# Side-chain substitutions in a nanobody against Rv3118

The target is the uncharacterized protein Rv3118 from Mycobacterium tuberculosis.

Target sequence: MCSGPKQGLTLPASVDLEKETVITGRVVDGDGQAVGGAFVRLLDSSDEFTAEVVASATGDFRFFAAPGSWTLRALSAAGNGDAVVQPSGAGIHEVDVKIT

Starting nanobody, numbered sequentially along its chain: QVQLVESGGGLVQAGGSLRLSCAASGISISDYAMAWYRQDPGKQRALVARISKKGKTYYDDSVKGRFTISRDNAKNTVHLQMNSLKPEDTAVYYCNADSEKLRKFYWGQGTQVTVSS

Co-folded model of the target and the binder:
């Protein structure tokens, strides 16, 4: 089961990376500049809504999700974008979402 | 033109209830996922509750068990039943229609909810 907690820049000390699957990354524009405040959606393998967070001022986002195939969708006034991430197990899985 | 109009906000004591309504025009909400977002002073809007076209619901953990989103496609309205309100629920609440395939939102103008201790 997935959740989308309010975004911070770092993982809480209580997160157990041996058990938890963490999807993290940044929302960036076409020039590679961070895009703050975008809505970032987690969509499951059927393209169905699972969770949504607001990226930090520096574009950072984080989800806790089961291993599997996920799509991250960034939605902002500056543009939109998708990225696929396929965590195979516990740990940090980093993926940036480029908006255009 | 798409228009979403919220109503039902106001002042309520902690522990009380409010029911927000969102009337849509210019679209049929049967084609959209509908949602409520809220905005605390100085922060970005954040998702509170969402209901898909098929009726599947999502709630932010902070409101789960206290808030209920529902849709009435025949009346073209969406509601948020807010029970057991806390001062932390004080915010402007916005109705949102999500086109999904077009990857854009439509927004209402917002309704103020103020929860006093």
């Amino acid at each position: 089961m997935c959740s989308g907690p309010k975004q911070g820049l770092t993982l809480p000390a209580s997160v157990d990376l041996e058990k938890e699957t963490v999807i993290t990354g940044r929302v960036v524009d076409g020039d590679g500049q961070a895009v703050g405040g975008a809505f970032v959606r987690l969509l499951d393998s059927s393209d169905e809504f699972t969770a949504e967070v607001v990226a930090s001022a520096t574009g950072d986002f984080r989800f806790f999700a089961a291993p599997g195939s996920w799509t991250l969708r960034a939605l902002s006034a500056a543009g939109n974008g998708d990225a696929v991430v396929q965590p195979s197990g516990a740990g940090i899985h980093e993926v940036d979402v480029k908006i255009t | 033109q798409v228009q979403l109009v919220e109503s039902g906000g106001g002042l309520v004591q902690a522990g009380g209830s409010l029911r927000l309504s969102c009337a849509a025009s210019g679209i049929s909400i049967s084609d959209y996922a509908m949602a409520w977002y809220r905005q605390d002073p100085g922060k970005q809007r954040a998702l509170v509750a969402r209901i898909s076209k098929k009726g599947k619901t999502y709630y932010d953990d902070s409101v789960k068990g206290r808030f209920t989103i529902s849709r009435d496609n025949a009346k073209n309205t969406v509601h948020l039943q807010m029970n057991s309100l806390k001062p932390e629920d004080t915010a402007v609440y916005y109705c949102n229609a999500d086109s999904e395939k077009l990857r854009k939102f439509y927004w209402g103008q917002g309704t103020q909810v103020t929860v006093s201790s």

All structures and outcomes described here are computed predictions, and none is a measurement.

Design 1. The first design changes the binder's tyrosine 58, in CDR2, to leucine. Predicted affinity is much lower than for the starting nanobody, which remains the incumbent. Tyr58 lies against the target's Phe49, Thr50 and Ala51, whereas the leucine variant cannot be placed reliably on the target. A broad, flat ring may cover this patch in a way that a branched aliphatic chain cannot.

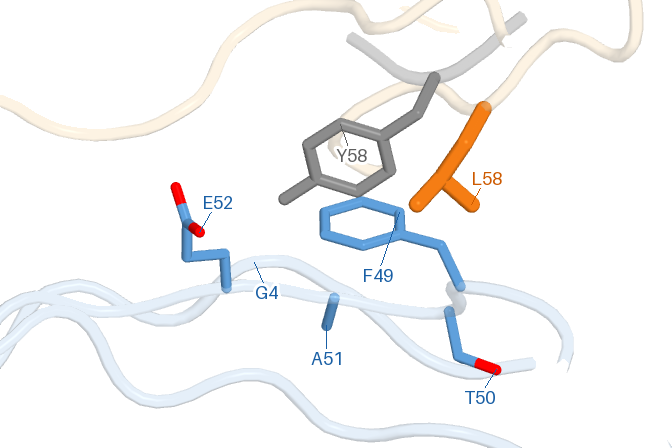
Tyrosine 58 (gray) to leucine (orange), with target residues in blue, including Phe49, Thr50, Ala51 and Glu52. Each close-up shows one of several predicted models, with close polar atoms joined by dashes; only those that persist from model to model count as bonds in the text.

Design 2. Two binder substitutions come together: isoleucine 29 to valine in CDR1 and arginine 103 to tyrosine in CDR3. Predicted affinity is higher, and this design becomes the incumbent. Arg103 forms a salt bridge with the target's Asp82 and a backbone hydrogen bond with Asn80, but it also brings positive charge close to the target's Arg73. Tyrosine keeps the packing against Arg73, Leu75 and Asn80 and hydrogen-bonds to Asp82. Relief of charge repulsion is a plausible benefit, although a contribution from Val29 cannot be excluded. Neither residue at position 29 touches the target consistently.

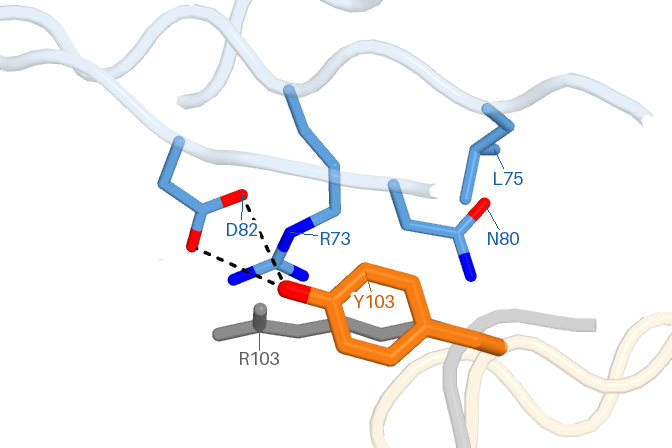
Arginine 103 to tyrosine, with target Arg73, Leu75, Asn80 and Asp82.

Design 3. Changing the binder's tyrosine 103 to glutamine leaves predicted affinity about the same, so tyrosine stays. Glutamine still rests against the target's Arg73 and Leu75, and it hydrogen-bonds to Asn80 instead of Asp82. The site apparently needs no aromatic ring, since another neutral side chain that can both pack and hydrogen-bond serves about as well.

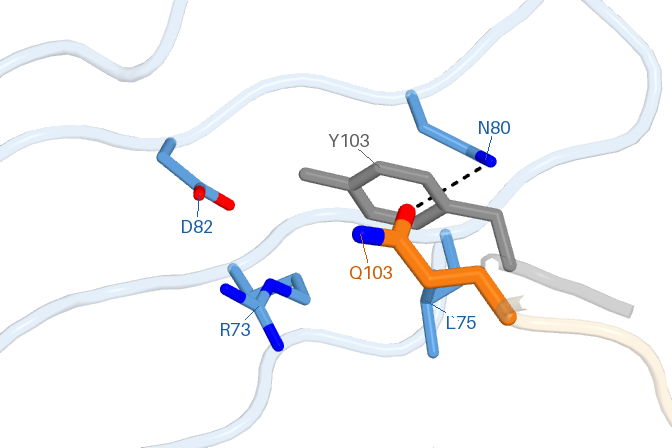
Tyrosine 103 to glutamine, beside target Arg73, Leu75, Asn80 and Asp82.

Design 4. Substituting the binder's arginine 50, in CDR2, to tryptophan makes predicted affinity much lower, and the incumbent stands. Arg50 packs against the target's Phe49 while sitting near the like charge of Arg41. Removing that charge might seem attractive, yet the tryptophan variant has no dependable binding pose. The rigid indole may fit poorly where a flexible chain lies, or the arginine may have a role that its contacts do not reveal.

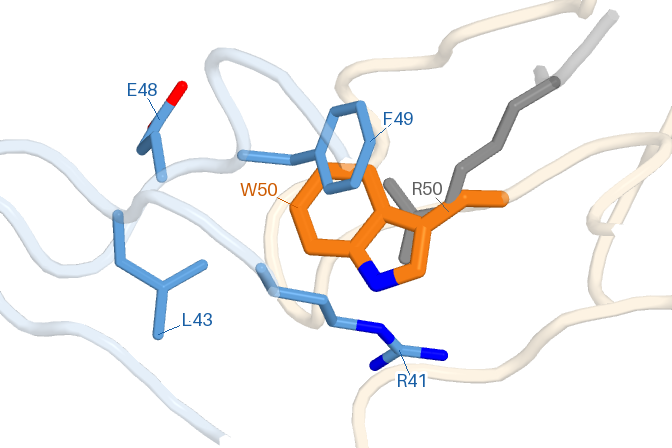
Arginine 50 to tryptophan, with target Arg41, Leu43, Glu48 and Phe49.

Design 5. The binder's tyrosine 58 goes to tryptophan. Predicted affinity is essentially unchanged, and the incumbent keeps its tyrosine. Tryptophan preserves the contact with the target's Phe49, gives up the one with Ala51 and adds a hydrogen bond to the backbone of Thr50. Set beside the leucine of design 1, this suggests that a large aromatic side chain suits the position.

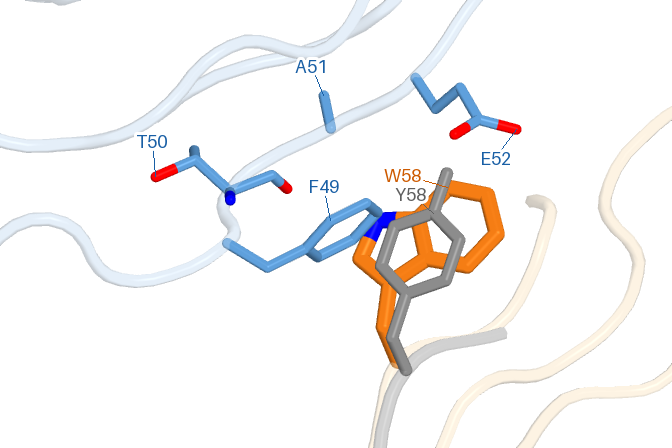
Tyrosine 58 to tryptophan, near target Phe49, Thr50, Ala51 and Glu52.

Design 6. This design combines alanine 33 to proline in the binder's CDR1 with serine 99 to aspartate in its CDR3. The pair gives higher predicted affinity and is carried forward in the new incumbent. Neither position makes persistent contact with the target, before or after, so the contacts do not explain the gain. An effect on loop shape or overall charge is possible, but it cannot be assigned to either substitution.

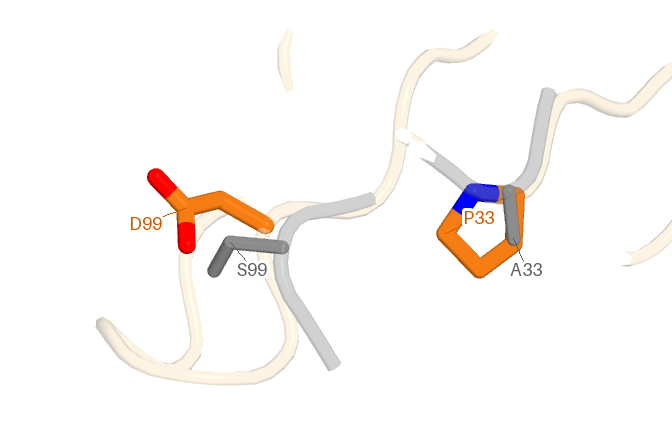
Alanine 33 to proline and serine 99 to aspartate, with no target residue near enough to be drawn.

Design 7. With the binder's phenylalanine 105, in CDR3, changed to leucine, predicted affinity is higher, and this design takes over as the incumbent. Phenylalanine touches the target's Phe39, Arg41 and Leu75, while leucine keeps only the hydrophobic partners, Phe39 and Leu75. Elsewhere, the binder's Leu47 loses contact with target Glu52, and its Tyr58 with target Ala51. Since the gain comes with less contact, leucine may simply fit this nonpolar patch better.

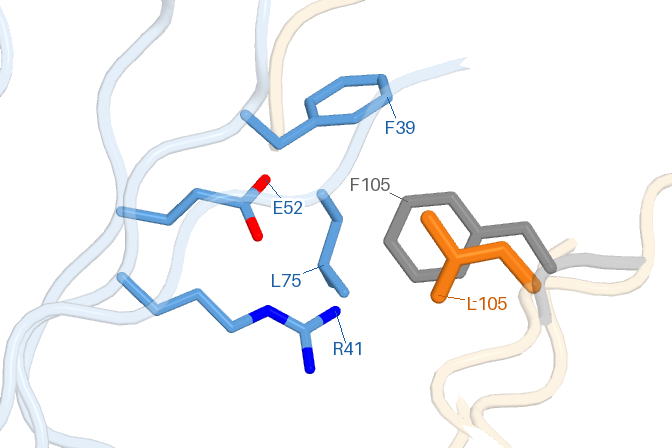
Phenylalanine 105 to leucine, among target Phe39, Arg41, Glu52 and Leu75.

Design 8. The binder's tyrosine 58 to phenylalanine is paired with leucine 105 to valine. Predicted affinity is much lower, and neither substitution is kept. Phe58 still meets the target's Phe49 and also reaches Ala51, but the shorter Val105 loses steady contact with Phe39 and Leu75. The binder's Tyr103 also stops packing against target Asp82. The vacated hydrophobic patch is a likely cost, though the missing hydroxyl at position 58 may matter too.

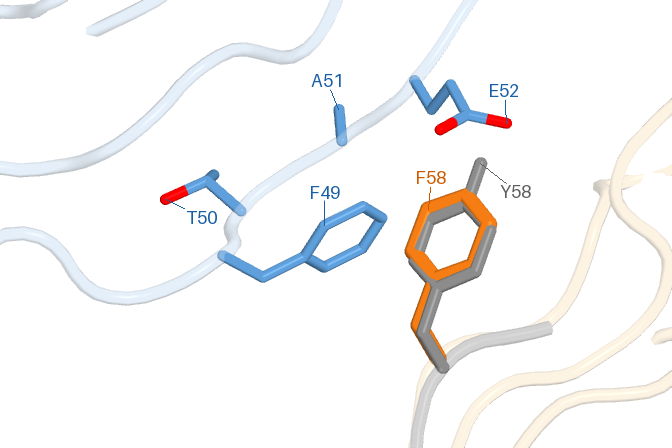
Tyrosine 58 to phenylalanine, with target Phe49, Thr50, Ala51 and Glu52.

Design 9. Lengthening the binder's aspartate 98, in CDR3, to glutamate results in lower predicted affinity, so aspartate is retained. Both acids form a salt bridge with the target's Arg41, and the binder's Tyr58 even regains contact with target Ala51. These contacts do not account for the loss. Perhaps the extra methylene makes the bridge less well aligned or more costly to hold in place.

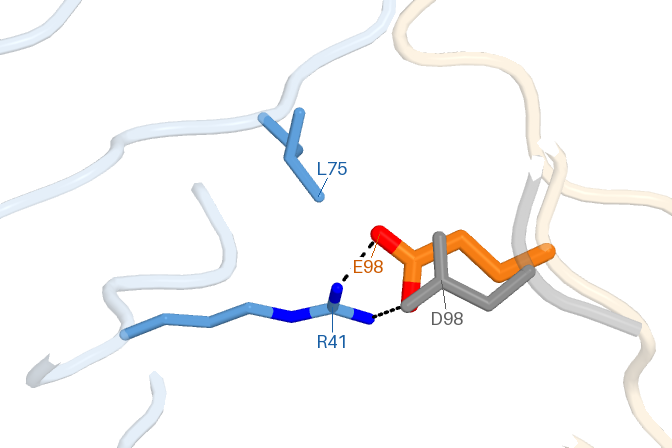
Aspartate 98 to glutamate, next to target Arg41 and Leu75.

Design 10. Here the binder's arginine 50 goes to glutamine and its leucine 105 to tyrosine. The outcome is lower predicted affinity, and the incumbent is unchanged. Gln50 maintains the packing on the target's Phe49 without placing a charge near Arg41. Tyr105 covers Phe39 and Leu75 and adds hydrogen bonds to the target's Arg41, Glu52 and Arg73. Nearby polar contacts rearrange: the binder's Asp98 gains a salt bridge to Arg73, while its Tyr103 loses a hydrogen bond to that residue. A richer polar network thus need not mean a better design, and either substitution could be responsible.

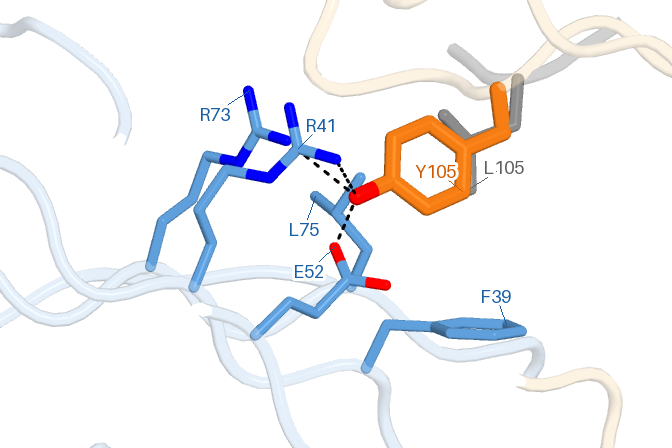
Leucine 105 to tyrosine, with target Phe39, Arg41, Glu52, Arg73 and Leu75.

Design 11. When the binder's leucine 105 is changed to serine, predicted affinity is lower, and leucine stays. The small, polar serine has no lasting contact with the target, leaving Phe39 and Leu75 without their partner. The binder's Leu47 and Tyr58 recover their contacts with target Glu52 and Ala51, while its Tyr103 no longer packs on Asp82. This single substitution supports the inference that position 105 needs enough hydrophobic reach to meet the target.

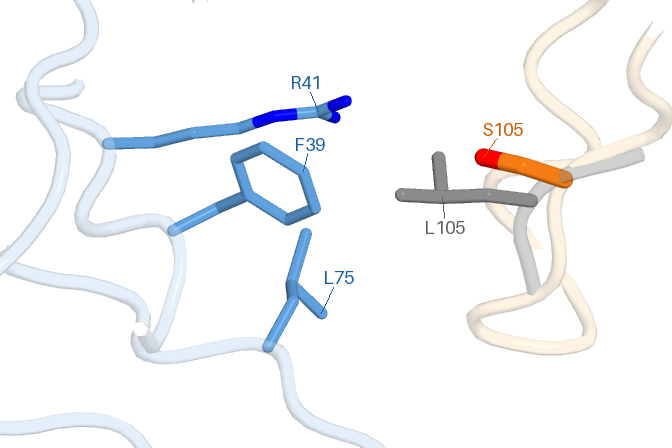
Leucine 105 to serine, near target Phe39, Arg41 and Leu75.

Design 12. The binder's arginine 50 is changed to tyrosine. Predicted affinity is far lower than the incumbent's, and the substitution is dropped. Tyrosine still packs on the target's Phe49, and new hydrogen bonds join the binder's Tyr37 to target Arg41 and its Tyr103 to target Asn80. However, the framework residue Gln44 loses both its hydrogen bond to the backbone of the target's Gly37 and its packing on Phe39. A ring at position 50 may shift how the whole binder sits.

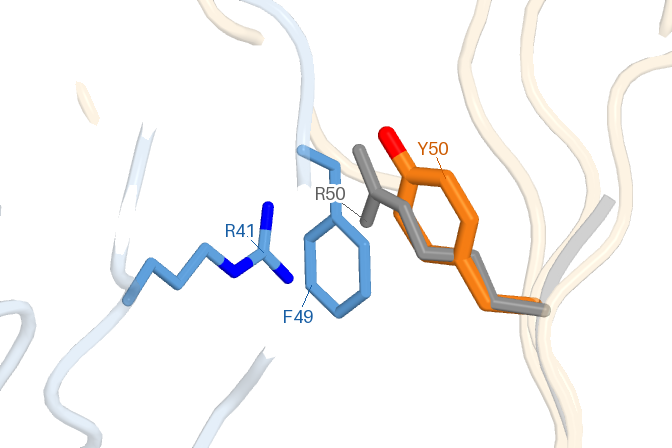
Arginine 50 to tyrosine, with target Arg41 and Phe49.

Design 13. Changing the binder's aspartate 98 to threonine makes predicted affinity much lower, so the incumbent holds. Threonine touches and hydrogen-bonds to the target's Arg41, and the binder's Tyr37 gains a hydrogen bond to the same residue, but the salt bridge is gone. Neutral partners appear to be a poor replacement for a carboxylate. The milder loss with glutamate suggests that charge matters most here, with length also contributing.

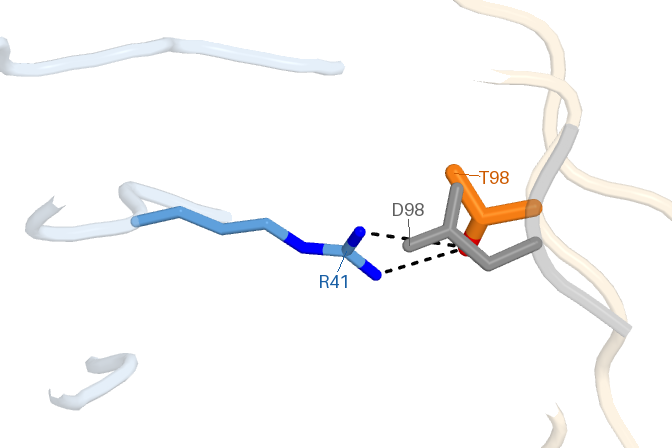
Aspartate 98 to threonine, beside target Arg41.

Design 14. The binder's tyrosine 103 to tryptophan is combined with leucine 105 to proline. Together they give much lower predicted affinity, and both are discarded. Trp103 spreads across the target's Arg73, Leu75, Asn80, Gly81 and Asp82 but lacks the hydrogen bonds that the incumbent's tyrosine makes to Arg73 and Asp82. Pro105 no longer holds against Phe39 and Leu75, and its ring may also distort the CDR3 backbone. The effects of the two substitutions cannot be separated.

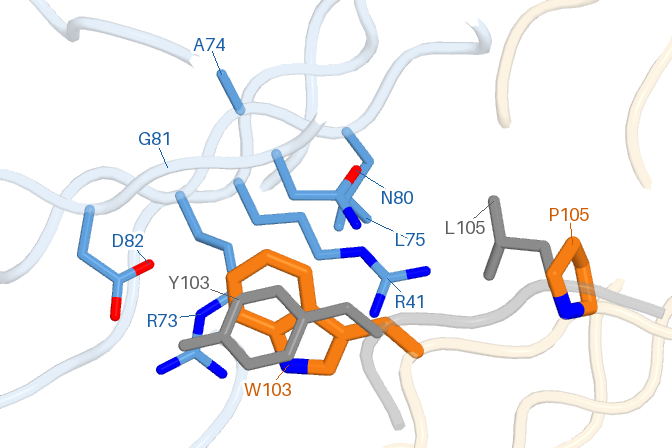
Tyrosine 103 to tryptophan and leucine 105 to proline, with target residues including Arg41, Arg73, Leu75, Asn80 and Asp82.

Design 15. Two CDR2 substitutions are made, arginine 50 to asparagine and tyrosine 58 to histidine. Predicted affinity is far lower, and the incumbent remains. Both original side chains rest on the target's Phe49, and with both replaced, the modelled binder finds no well-defined position. The smaller polar residues may leave Phe49 poorly covered, though the loss cannot be traced to one of them.

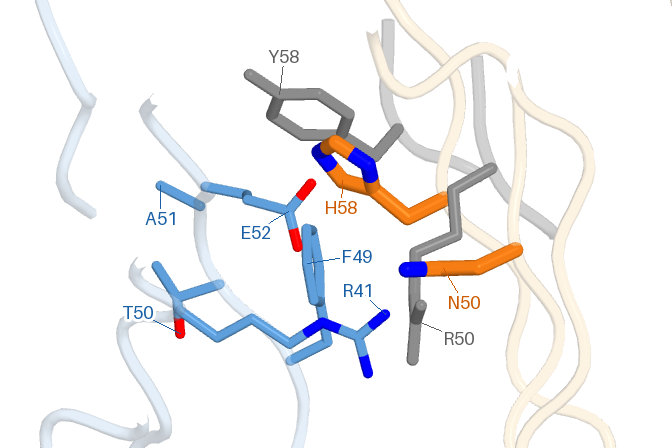
Arginine 50 to asparagine and tyrosine 58 to histidine, with target Arg41, Phe49, Thr50, Ala51 and Glu52.

Design 16. The binder's arginine 50 goes to lysine and its leucine 105 to asparagine. For this pair, predicted affinity is much lower, and neither is adopted. The modelled complex is too uncertain to assign new contacts. Lysine keeps the charge but lacks the flat guanidinium group that may suit the target's Phe49, while asparagine offers a polar amide to the nonpolar Phe39 and Leu75. Either change, or both, could underlie the loss.

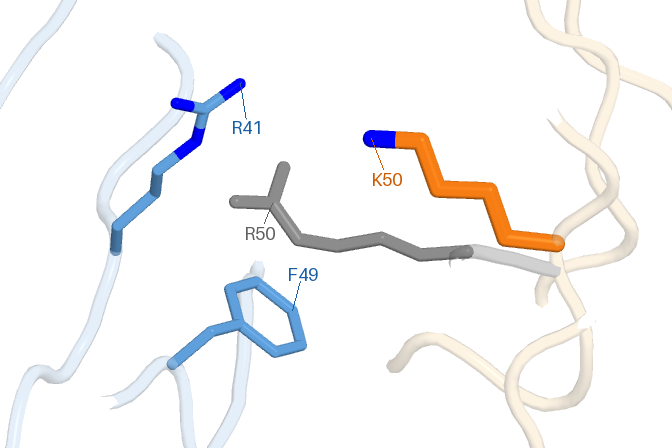
Arginine 50 to lysine, near target Arg41 and Phe49.

The best design overall is design 7, which carries isoleucine 29 to valine, alanine 33 to proline, serine 99 to aspartate, arginine 103 to tyrosine and phenylalanine 105 to leucine. Its predicted affinity is much higher than that of the starting nanobody, and its interface is modelled with confidence.

Final sequence: QVQLVESGGGLVQAGGSLRLSCAASGISVSDYPMAWYRQDPGKQRALVARISKKGKTYYDDSVKGRFTISRDNAKNTVHLQMNSLKPEDTAVYYCNADDEKLYKLYWGQGTQVTVSS

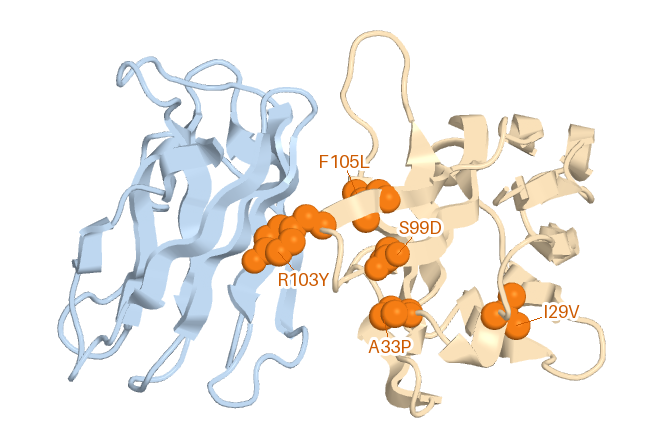
The whole final complex, with the target in pale blue, the binder in pale orange and the side chains that differ from the start as orange spheres.

Against this target, the predictions favor hydrophobic cover for the strand residues Phe39 and Leu75. Leucine at binder position 105 meets both and outperforms phenylalanine and serine. The framework residues Tyr37, Gln44, Arg45 and Trp107 also pack on Phe39, with Tyr37 hydrogen-bonding to target Glu52 and Gln44 to the backbone of target Gly37, although none of them is tested by substitution.

The target's Arg41 is best served by a short acid, aspartate, at binder position 98. Near target Arg73, Asn80 and Asp82, the predictions favor a neutral hydrogen-bonding residue at position 103, either tyrosine or glutamine. The target's loop residue Phe49 is covered by the binder's Leu47, by a large aromatic at position 58, tyrosine or tryptophan, and by Arg50. That arginine is worth keeping despite the nearby like charge, because every design that replaces it has lower predicted affinity. Val29, Pro33 and Asp99 accompany gains without steady target contact, and their individual roles are unresolved.

The predictions disfavor leucine at position 58, aromatic rings at 50, a longer or neutral side chain at 98, and residues at 105 too short to reach the hydrophobic patch. Added hydrogen bonds or wider contact are not, by themselves, signs of higher predicted affinity.